Q: The target is a type II toxin-antitoxin system RelE/ParE family toxin from Pseudomonadota.

Target sequence: MPHPFRINIAPLAEWTLKDIESFKSATIGAKLAAEFVDQLFLDSLAAISEDPTRYRFNHHLSQRGLSVRERLDPDSEYRMLCEFDGETIQVLMFCSMKQDFDTTLYRYQILK

Starting nanobody, numbered sequentially along the chain: EVQLVESGGGLVQAGGSLRLSCVASGITLSNRPIAWYRQPPGNERDWVATIFRSTTVYADSVKGRFTVSRDNAKNTLYLQMNSLEPEDTATYYCWDYREAIWGQGTLVTVSS

Computed backbone of the complex, before any changes:
């Protein structure tokens, strides 16, 4: 890859990172929660910028005709959802790998 | 208009140190992800490090040798490079993910 792709960060992605930070703050405190979210975000950006096509399409969304890729981060137990059109990566949201996906999709549709 | 300007490159012997600067205008570097990339002669650009808020992530090849810092008063990002090796020879760029822009680059040559 001769250079990184353009990345657009959707409002939902920013919202879901803020939600995760708030959730973690209740258990590990504000400082560690911010570090957790920043690490998740930066690891995801580095990985997807290198080659977004390495990441598989989310099968639930594919069944609905949507071409949304996901990067799983087992260390944090979170995932990033994104789209890639060949030039631009759209970072759509972050959510738990353990969270029920139908509930997650419902929240996404409500926030549109 | 948004601009990123790298400087501080030069010729250095293996084992040496060098500090690069990236001065931004038209954007404020705090609270946005900014990366260092490098392009070795005849090769693709490689990711080096990314900073967001007070968190920095590094490529494995530079961990422990390179350090990113930011001076918000000068709107400047720094890359401190220690224990330089000939394989670190490259043009170094800073990259703003949100504007999707590069600086002009600064050449670092490490001689053995």
């Amino acid at each position: 890859m001769p250079h990184p792709f353009r990345i657009n960060i959707a409002p939902l992605a920013e919202w879901t990172l803020k939600d995760i930070e708030s959730f973690k703050s209740a258990t590990i405190g504000a400082k560690l929660a911010a570090e957790f979210v920043d690490q998740l975000f930066l690891d995801s950006l580095a990985a997807i910028s290198e080659d977004p096509t390495r990441y598989r399409f989310n099968h639930h969304l594919s069944q609905r005709g949507l071409s949304v890729r996901e990067r799983l981060d087992p260390d944090s137990e979170y995932r990033m959802l994104c789209e890639f059109d060949g030039e631009t990566i759209q970072v759509l949201m972050f959510c738990s790998m353990k969270q029920d996906f139908d509930t997650t999709l419902y929240r996404y549709q409500i926030l549109k | 208009e948004v601009q990123l300007v790298e400087s501080g490159g030069g010729l250095v012997q293996a084992g040496g140190s060098l500090r690069l600067s990236c001065v931004a205008s038209g954007i404020t570097l705090s609270n946005r992800p900014i990366a260092w990339y490098r392009q070795p002669p005849g090769n693709e650009r490689d990711w080096v490090a990314t900073i967001f808020r007070s968190t920095t992530v590094y490529a494995d090849s530079v961990k422990g040798r390179f350090t990113v810092s930011r001076d918000n008063a000068k709107n400047t990002l720094y890359l401190q490079m220690n224990s330089l090796e000939p394989e670190d020879t490259a043009t170094y760029y800073c990259w703003d993910y949100r504007e999707a822009i590069w600086g002009q680059g600064t050449l670092v040559t490490v001689s053995s």

A: All structures and binding outcomes here are computed, not measured.

Q: Is S54W+T56W in the nanobody an upgrade?

A: No, a predicted downgrade, so the starting design remains the baseline. In CDR2, Ser54 only grazes target Asp38, and Thr56 target Leu42. The tryptophans stay just as peripheral, adding only a brush with target Ala34. Their bulk seems to buy no useful packing, though the contacts don't explain the loss.

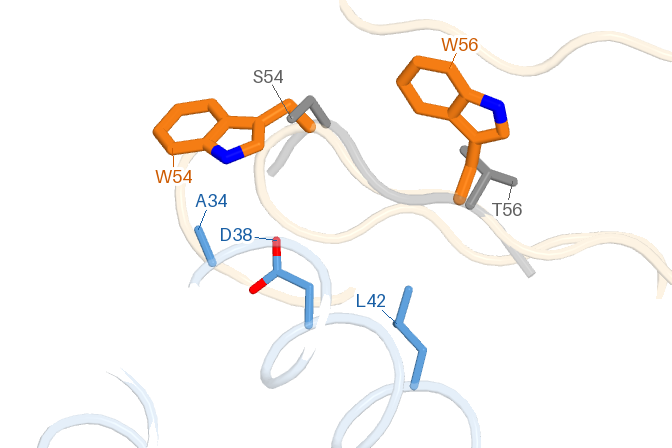
S54W+T56W near target Ala34, Asp38 and Leu42, with old side chains gray, new ones orange and target residues blue. These views use one predicted model apiece and draw its polar contacts as dashes; the text follows the consensus of the predictions, so the two can differ.

Q: Is it true that T55S+R98G would leave binding unaffected?

A: Yes, essentially unaffected in the prediction, and the baseline stays. Binder Ser55 keeps threonine's hydrogen bond and packing with target Asp38 but, lacking the methyl, loses Leu42. In CDR3, Arg98's salt bridge to target Glu14 gives way to backbone hydrogen bonds from Gly98 and Glu99 to target Arg6. Gains and losses may cancel.

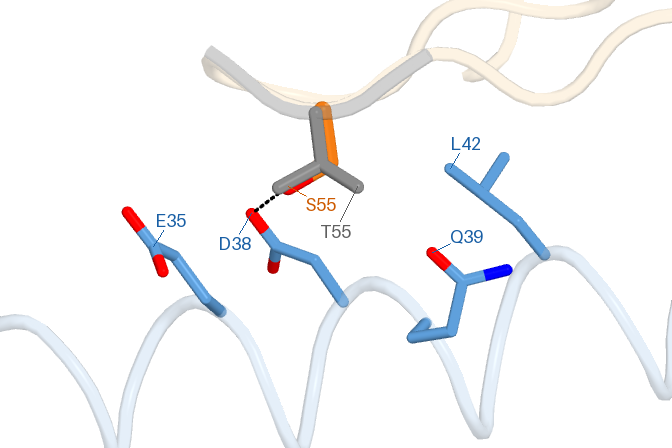
T55S beside target Glu35, Asp38, Gln39 and Leu42.

Q: Should I prioritize T55H+Y97M when choosing which binders to make?

A: No, deprioritize it; predicted binding falls sharply. Binder Thr55 hydrogen-bonds to target Asp38 and rests against Leu42, while binder Tyr97 lies against target Ile7. The variant cannot be placed reliably, so its contacts are unknown. Histidine may crowd a small site, and methionine lacks tyrosine's flat ring.

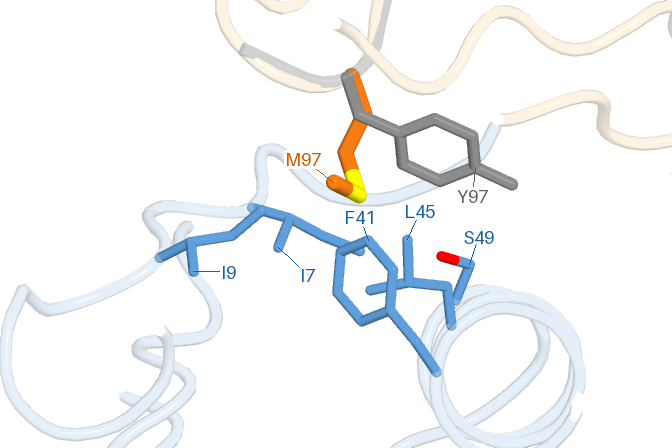
Y97M laid onto the baseline's pose, with target Ile7, Ile9, Phe41, Leu45 and Ser49.

Q: Is F52W+R98N an upgrade?

A: Yes, a predicted upgrade, and it becomes the baseline. In CDR2, Trp52 meets target Asp38, Phe41 and Leu42 as phenylalanine does, and its larger ring may cover that helix face better. Binder Asn98 trades the salt bridge with target Glu14 for a backbone hydrogen bond to Arg6, and binder Arg53 gains a hydrogen bond to the backbone of target Ala34. Neither change can be credited alone.

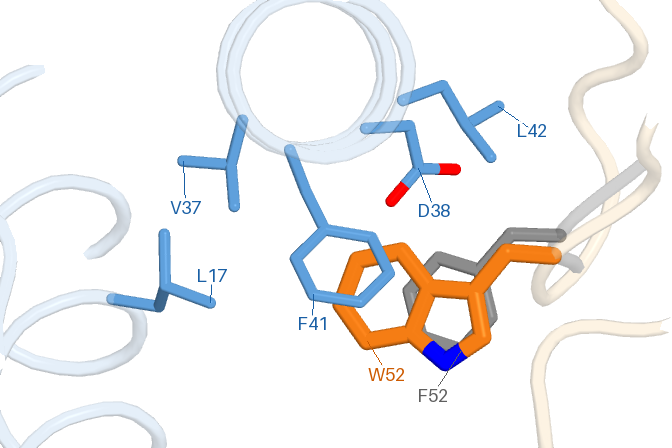
F52W among target Leu17, Val37, Asp38, Phe41 and Leu42.

Q: Would P33T+S54T leave binding unaffected?

A: No, modelled binding drops steeply. In CDR1, both Pro33 and Thr33 sit against target Phe41 and Leu45, and binder position 54 still only skims target Asp38. The contacts leave the drop unexplained; proline's rigid, nonpolar ring may suit this hydrophobic patch better than a hydroxyl does.

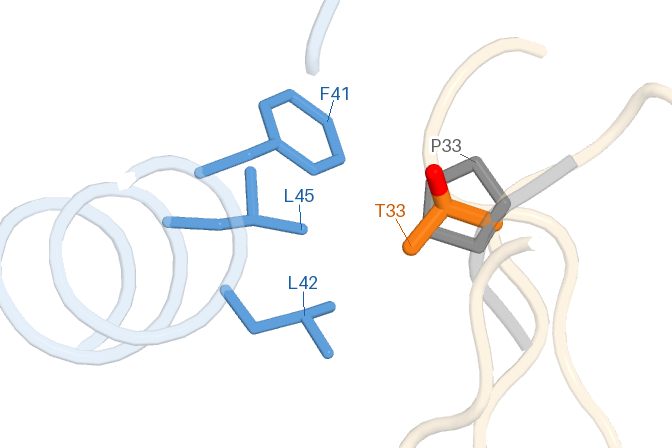
P33T next to target Phe41, Leu42 and Leu45.

Q: Does I51V+Y97H deserve priority?

A: No, predicted binding falls. Binder position 51 hardly reaches target Leu42 either way. In this baseline, binder Tyr97 pairs backbone to backbone with target Ile7 and leans on Ile7 and Leu45. Histidine keeps the Ile7 contacts but loses Leu45. The smaller, more polar ring may cost more than a new hydrogen bond from binder Trp52 to target Asp38 returns.

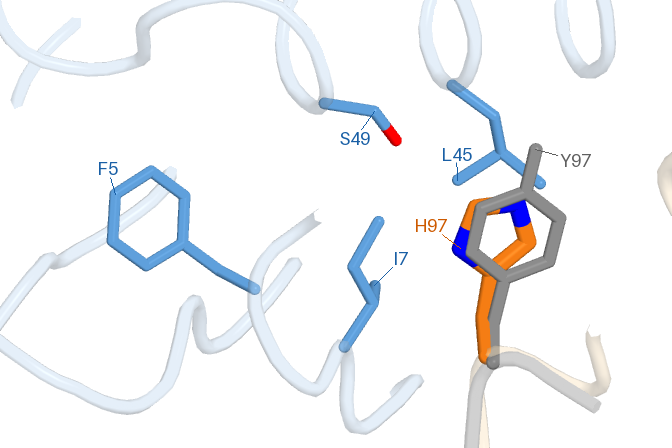
Y97H with target Phe5, Ile7, Leu45 and Ser49.

Q: Is R53Y+E99Y an upgrade?

A: No, a computed downgrade. Binder Arg53 forms salt bridges with target Glu21 and Asp38 and bonds to the Ala34 backbone, whereas tyrosine merely brushes Asp38. Binder position 99 loses its faint contact with target Arg6. Removing a positive charge between two acids is the likely cost, despite a new hydrogen bond from binder Asn98 to target Asn8.

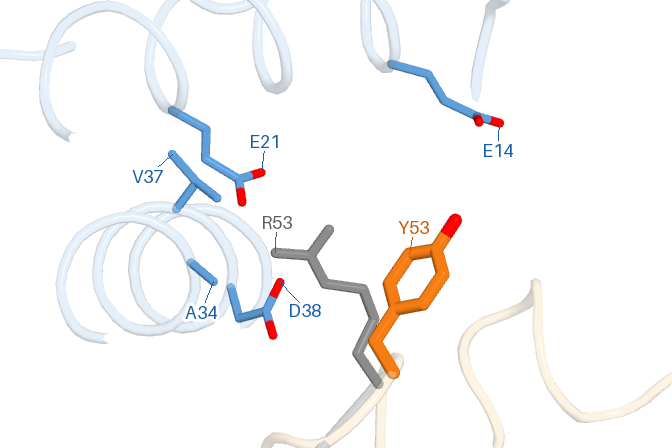
R53Y near target Glu14, Glu21, Ala34, Val37 and Asp38.

Q: Is it true that S30K+V57I would leave binding unaffected?

A: No, binding is expected to rise, and this variant becomes the baseline. In CDR1, neither Ser30 nor Lys30 holds a lasting target contact. In CDR2, Ile57 rests on target Leu42 as valine does, and its extra carbon may make a snugger hydrophobic fit. An indirect contribution from the lysine remains possible.

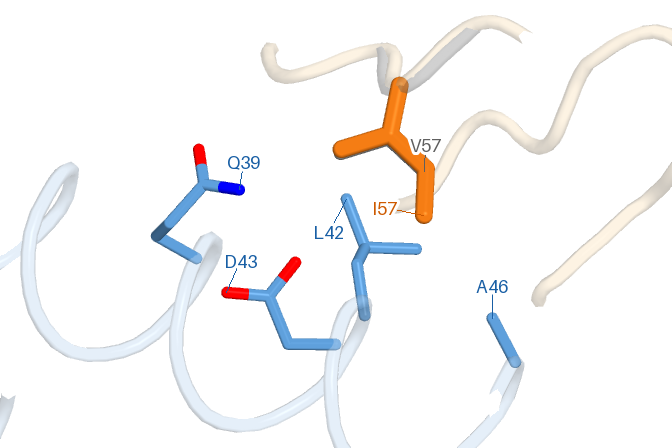
V57I beside target Gln39, Leu42, Asp43 and Ala46.

Q: Should I prioritize I57V+N98R?

A: No, deprioritize it; modelled binding falls. Binder Val57 still meets target Leu42, with a smaller side chain. Binder Arg98 loses asparagine's backbone hydrogen bond to target Arg6 and only grazes Arg6, Ile7 and Ile9. Either change could be responsible.

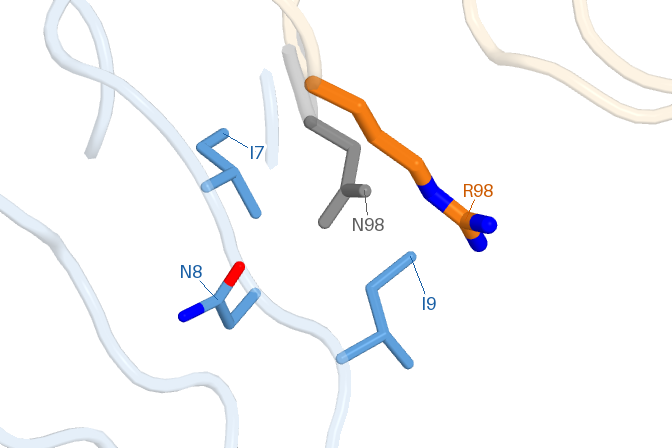
N98R alongside target Ile7, Asn8 and Ile9.

Q: Is P33T+S54G an upgrade?

A: No, a predicted downgrade. Binder Thr33 retains proline's contacts with target Phe41 and Leu45, and binder Gly54, like serine, scarcely meets target Asp38. The contacts show no cause. Both variants carrying P33T lose ground, which suggests that proline matters, perhaps for loop shape, but both also alter position 54.

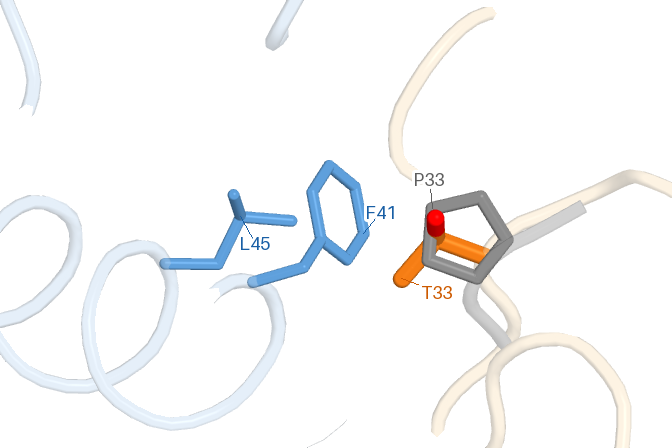
P33T with target Phe41 and Leu45.

Q: Would T55R+Y97R leave binding as it is?

A: No, computed binding drops a long way, and the variant has no dependable placement. Binder Thr55 fits against target Asp38 and Leu42, and binder Tyr97 against target Ile7 and Leu45. Long, charged arginines plausibly suit these partly hydrophobic sites poorly, even with an aspartate nearby.

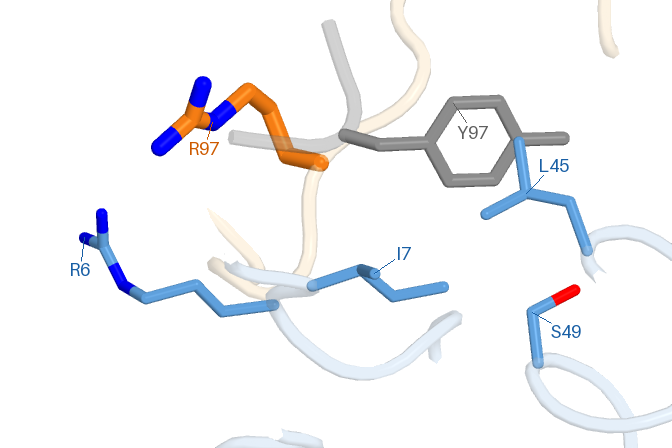
Y97R laid onto the baseline's pose, with target Arg6, Ile7, Leu45 and Ser49.

Q: Should R53T+N98D be high on my list to make?

A: No, predicted binding falls sharply. Binder Thr53 and Ser54 hydrogen-bond to target Asp38, but arginine's salt bridges and its bond to target Ala34 are gone. Binder Asp98 keeps the backbone hydrogen bond to target Arg6. Losing arginine's reach and charge probably hurts, and an added acid may be unwelcome against this acidic surface.

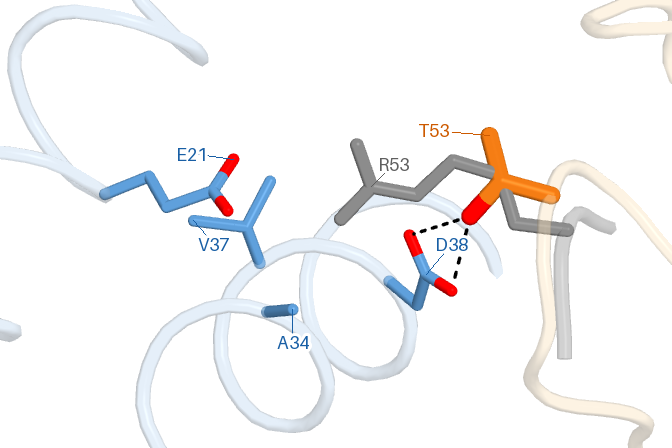
R53T near target Glu21, Ala34, Val37 and Asp38.

Q: Is I51L+N98R an upgrade?

A: No, a modelled downgrade. Binder position 51 stays at the fringe of target Leu42, and binder Arg98 this time preserves the backbone hydrogen bond to target Arg6. These unchanged contacts don't account for the decline.

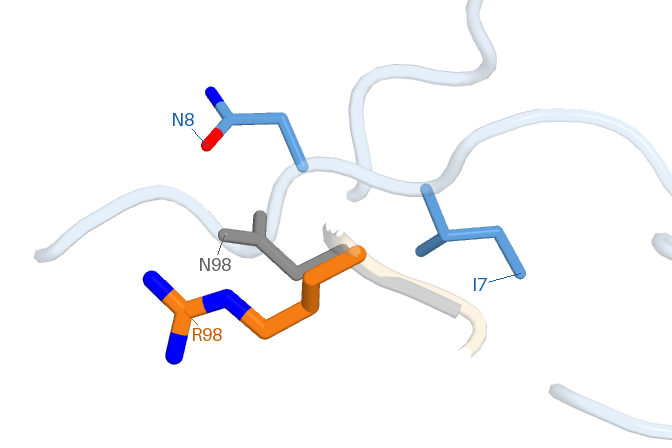
N98R next to target Ile7 and Asn8.

Q: Is it true that I57F+N98K would leave binding unaffected?

A: No, binding is predicted to drop heavily. Binder Ile57 sits on target Leu42 and binder Asn98 bonds through the backbone to target Arg6, but the variant's position is too uncertain to assign contacts. Phenylalanine may be too bulky there, though its effect cannot be separated from lysine's.

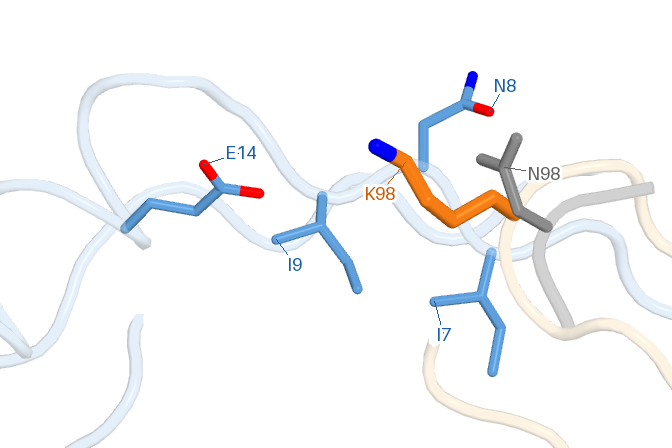
N98K with target Ile7, Asn8, Ile9 and Glu14.

Q: Should I prioritize R53T+I57L?

A: No, expected binding falls steeply. Binder Leu57 keeps isoleucine's contact with target Leu42. Hydrogen bonds from binder Thr53 and Ser54 to target Asp38 again replace arginine's network with Glu21, Ala34 and Asp38. Every variant lacking Arg53 fares worse, which suggests that neutral residues cannot stand in for it, although none changes it alone.

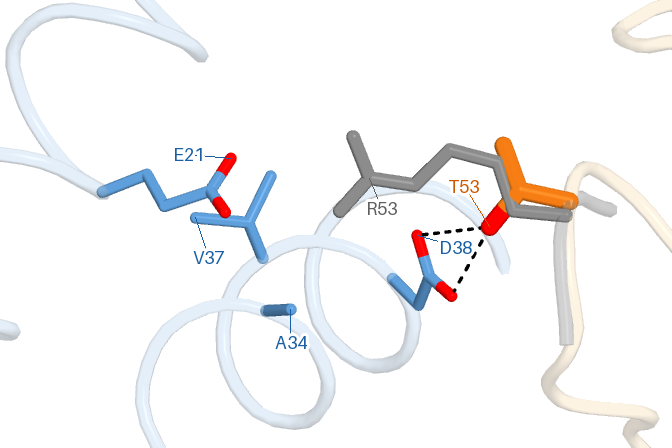
R53T among target Glu21, Ala34, Val37 and Asp38.

Q: Is W52F+N98R an upgrade?

A: No, a predicted downgrade. Binder Phe52 keeps tryptophan's partners, target Asp38, Phe41 and Leu42. Binder Arg98 holds the backbone bond to target Arg6 and regains the Glu14 salt bridge, while framework Trp47 settles against target Ala46. Added contacts thus need not mean improvement; the smaller ring may cover less surface, or asparagine may suit the loop better.

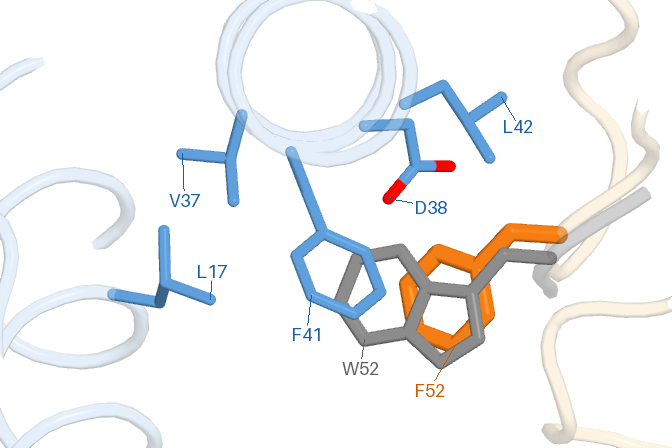
W52F beside target Leu17, Val37, Asp38, Phe41 and Leu42.

Q: Which design comes out best overall?

A: The one carrying S30K+F52W+V57I+R98N. It is predicted to bind far better than the start, with moderate confidence in the modelled interface.

Its sequence: EVQLVESGGGLVQAGGSLRLSCVASGITLKNRPIAWYRQPPGNERDWVATIWRSTTIYADSVKGRFTVSRDNAKNTLYLQMNSLEPEDTATYYCWDYNEAIWGQGTLVTVSS

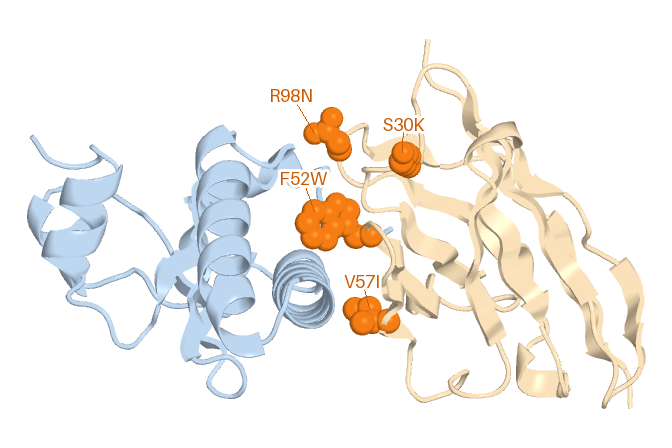
The final complex, with the target pale blue, the binder pale orange and side chains that differ from the start as orange spheres.

Q: What does this target want from a binder?

A: The predictions favor nonpolar cover for the target helix bearing Phe41, Leu42 and Leu45: on the binder, a rigid Pro33, a large aromatic Trp52 and a branched Ile57, supported by Thr50. Beside that patch they favor binder Arg53, long and positive, spanning target Glu21 and Asp38, and a small hydroxyl side chain such as binder Thr55 bonding to the same aspartate.

Along the target's Arg6 and Ile7 strand, they favor backbone hydrogen bonds from binder Tyr97, Asn98 and Glu99, with the tyrosine also reaching target Leu45 and binder Ala100 resting on target Arg6. Binder Tyr37, Trp95 and Trp102 gather around target Pro4, though no variant tests them.

They disfavor replacing binder Arg53 or Pro33, putting bulky residues at 54 to 56 or a ring at 57, and giving up Tyr97. Charged residues at 98 also accompany predicted losses relative to asparagine. Because the changes come in pairs, each single-position preference is an inference.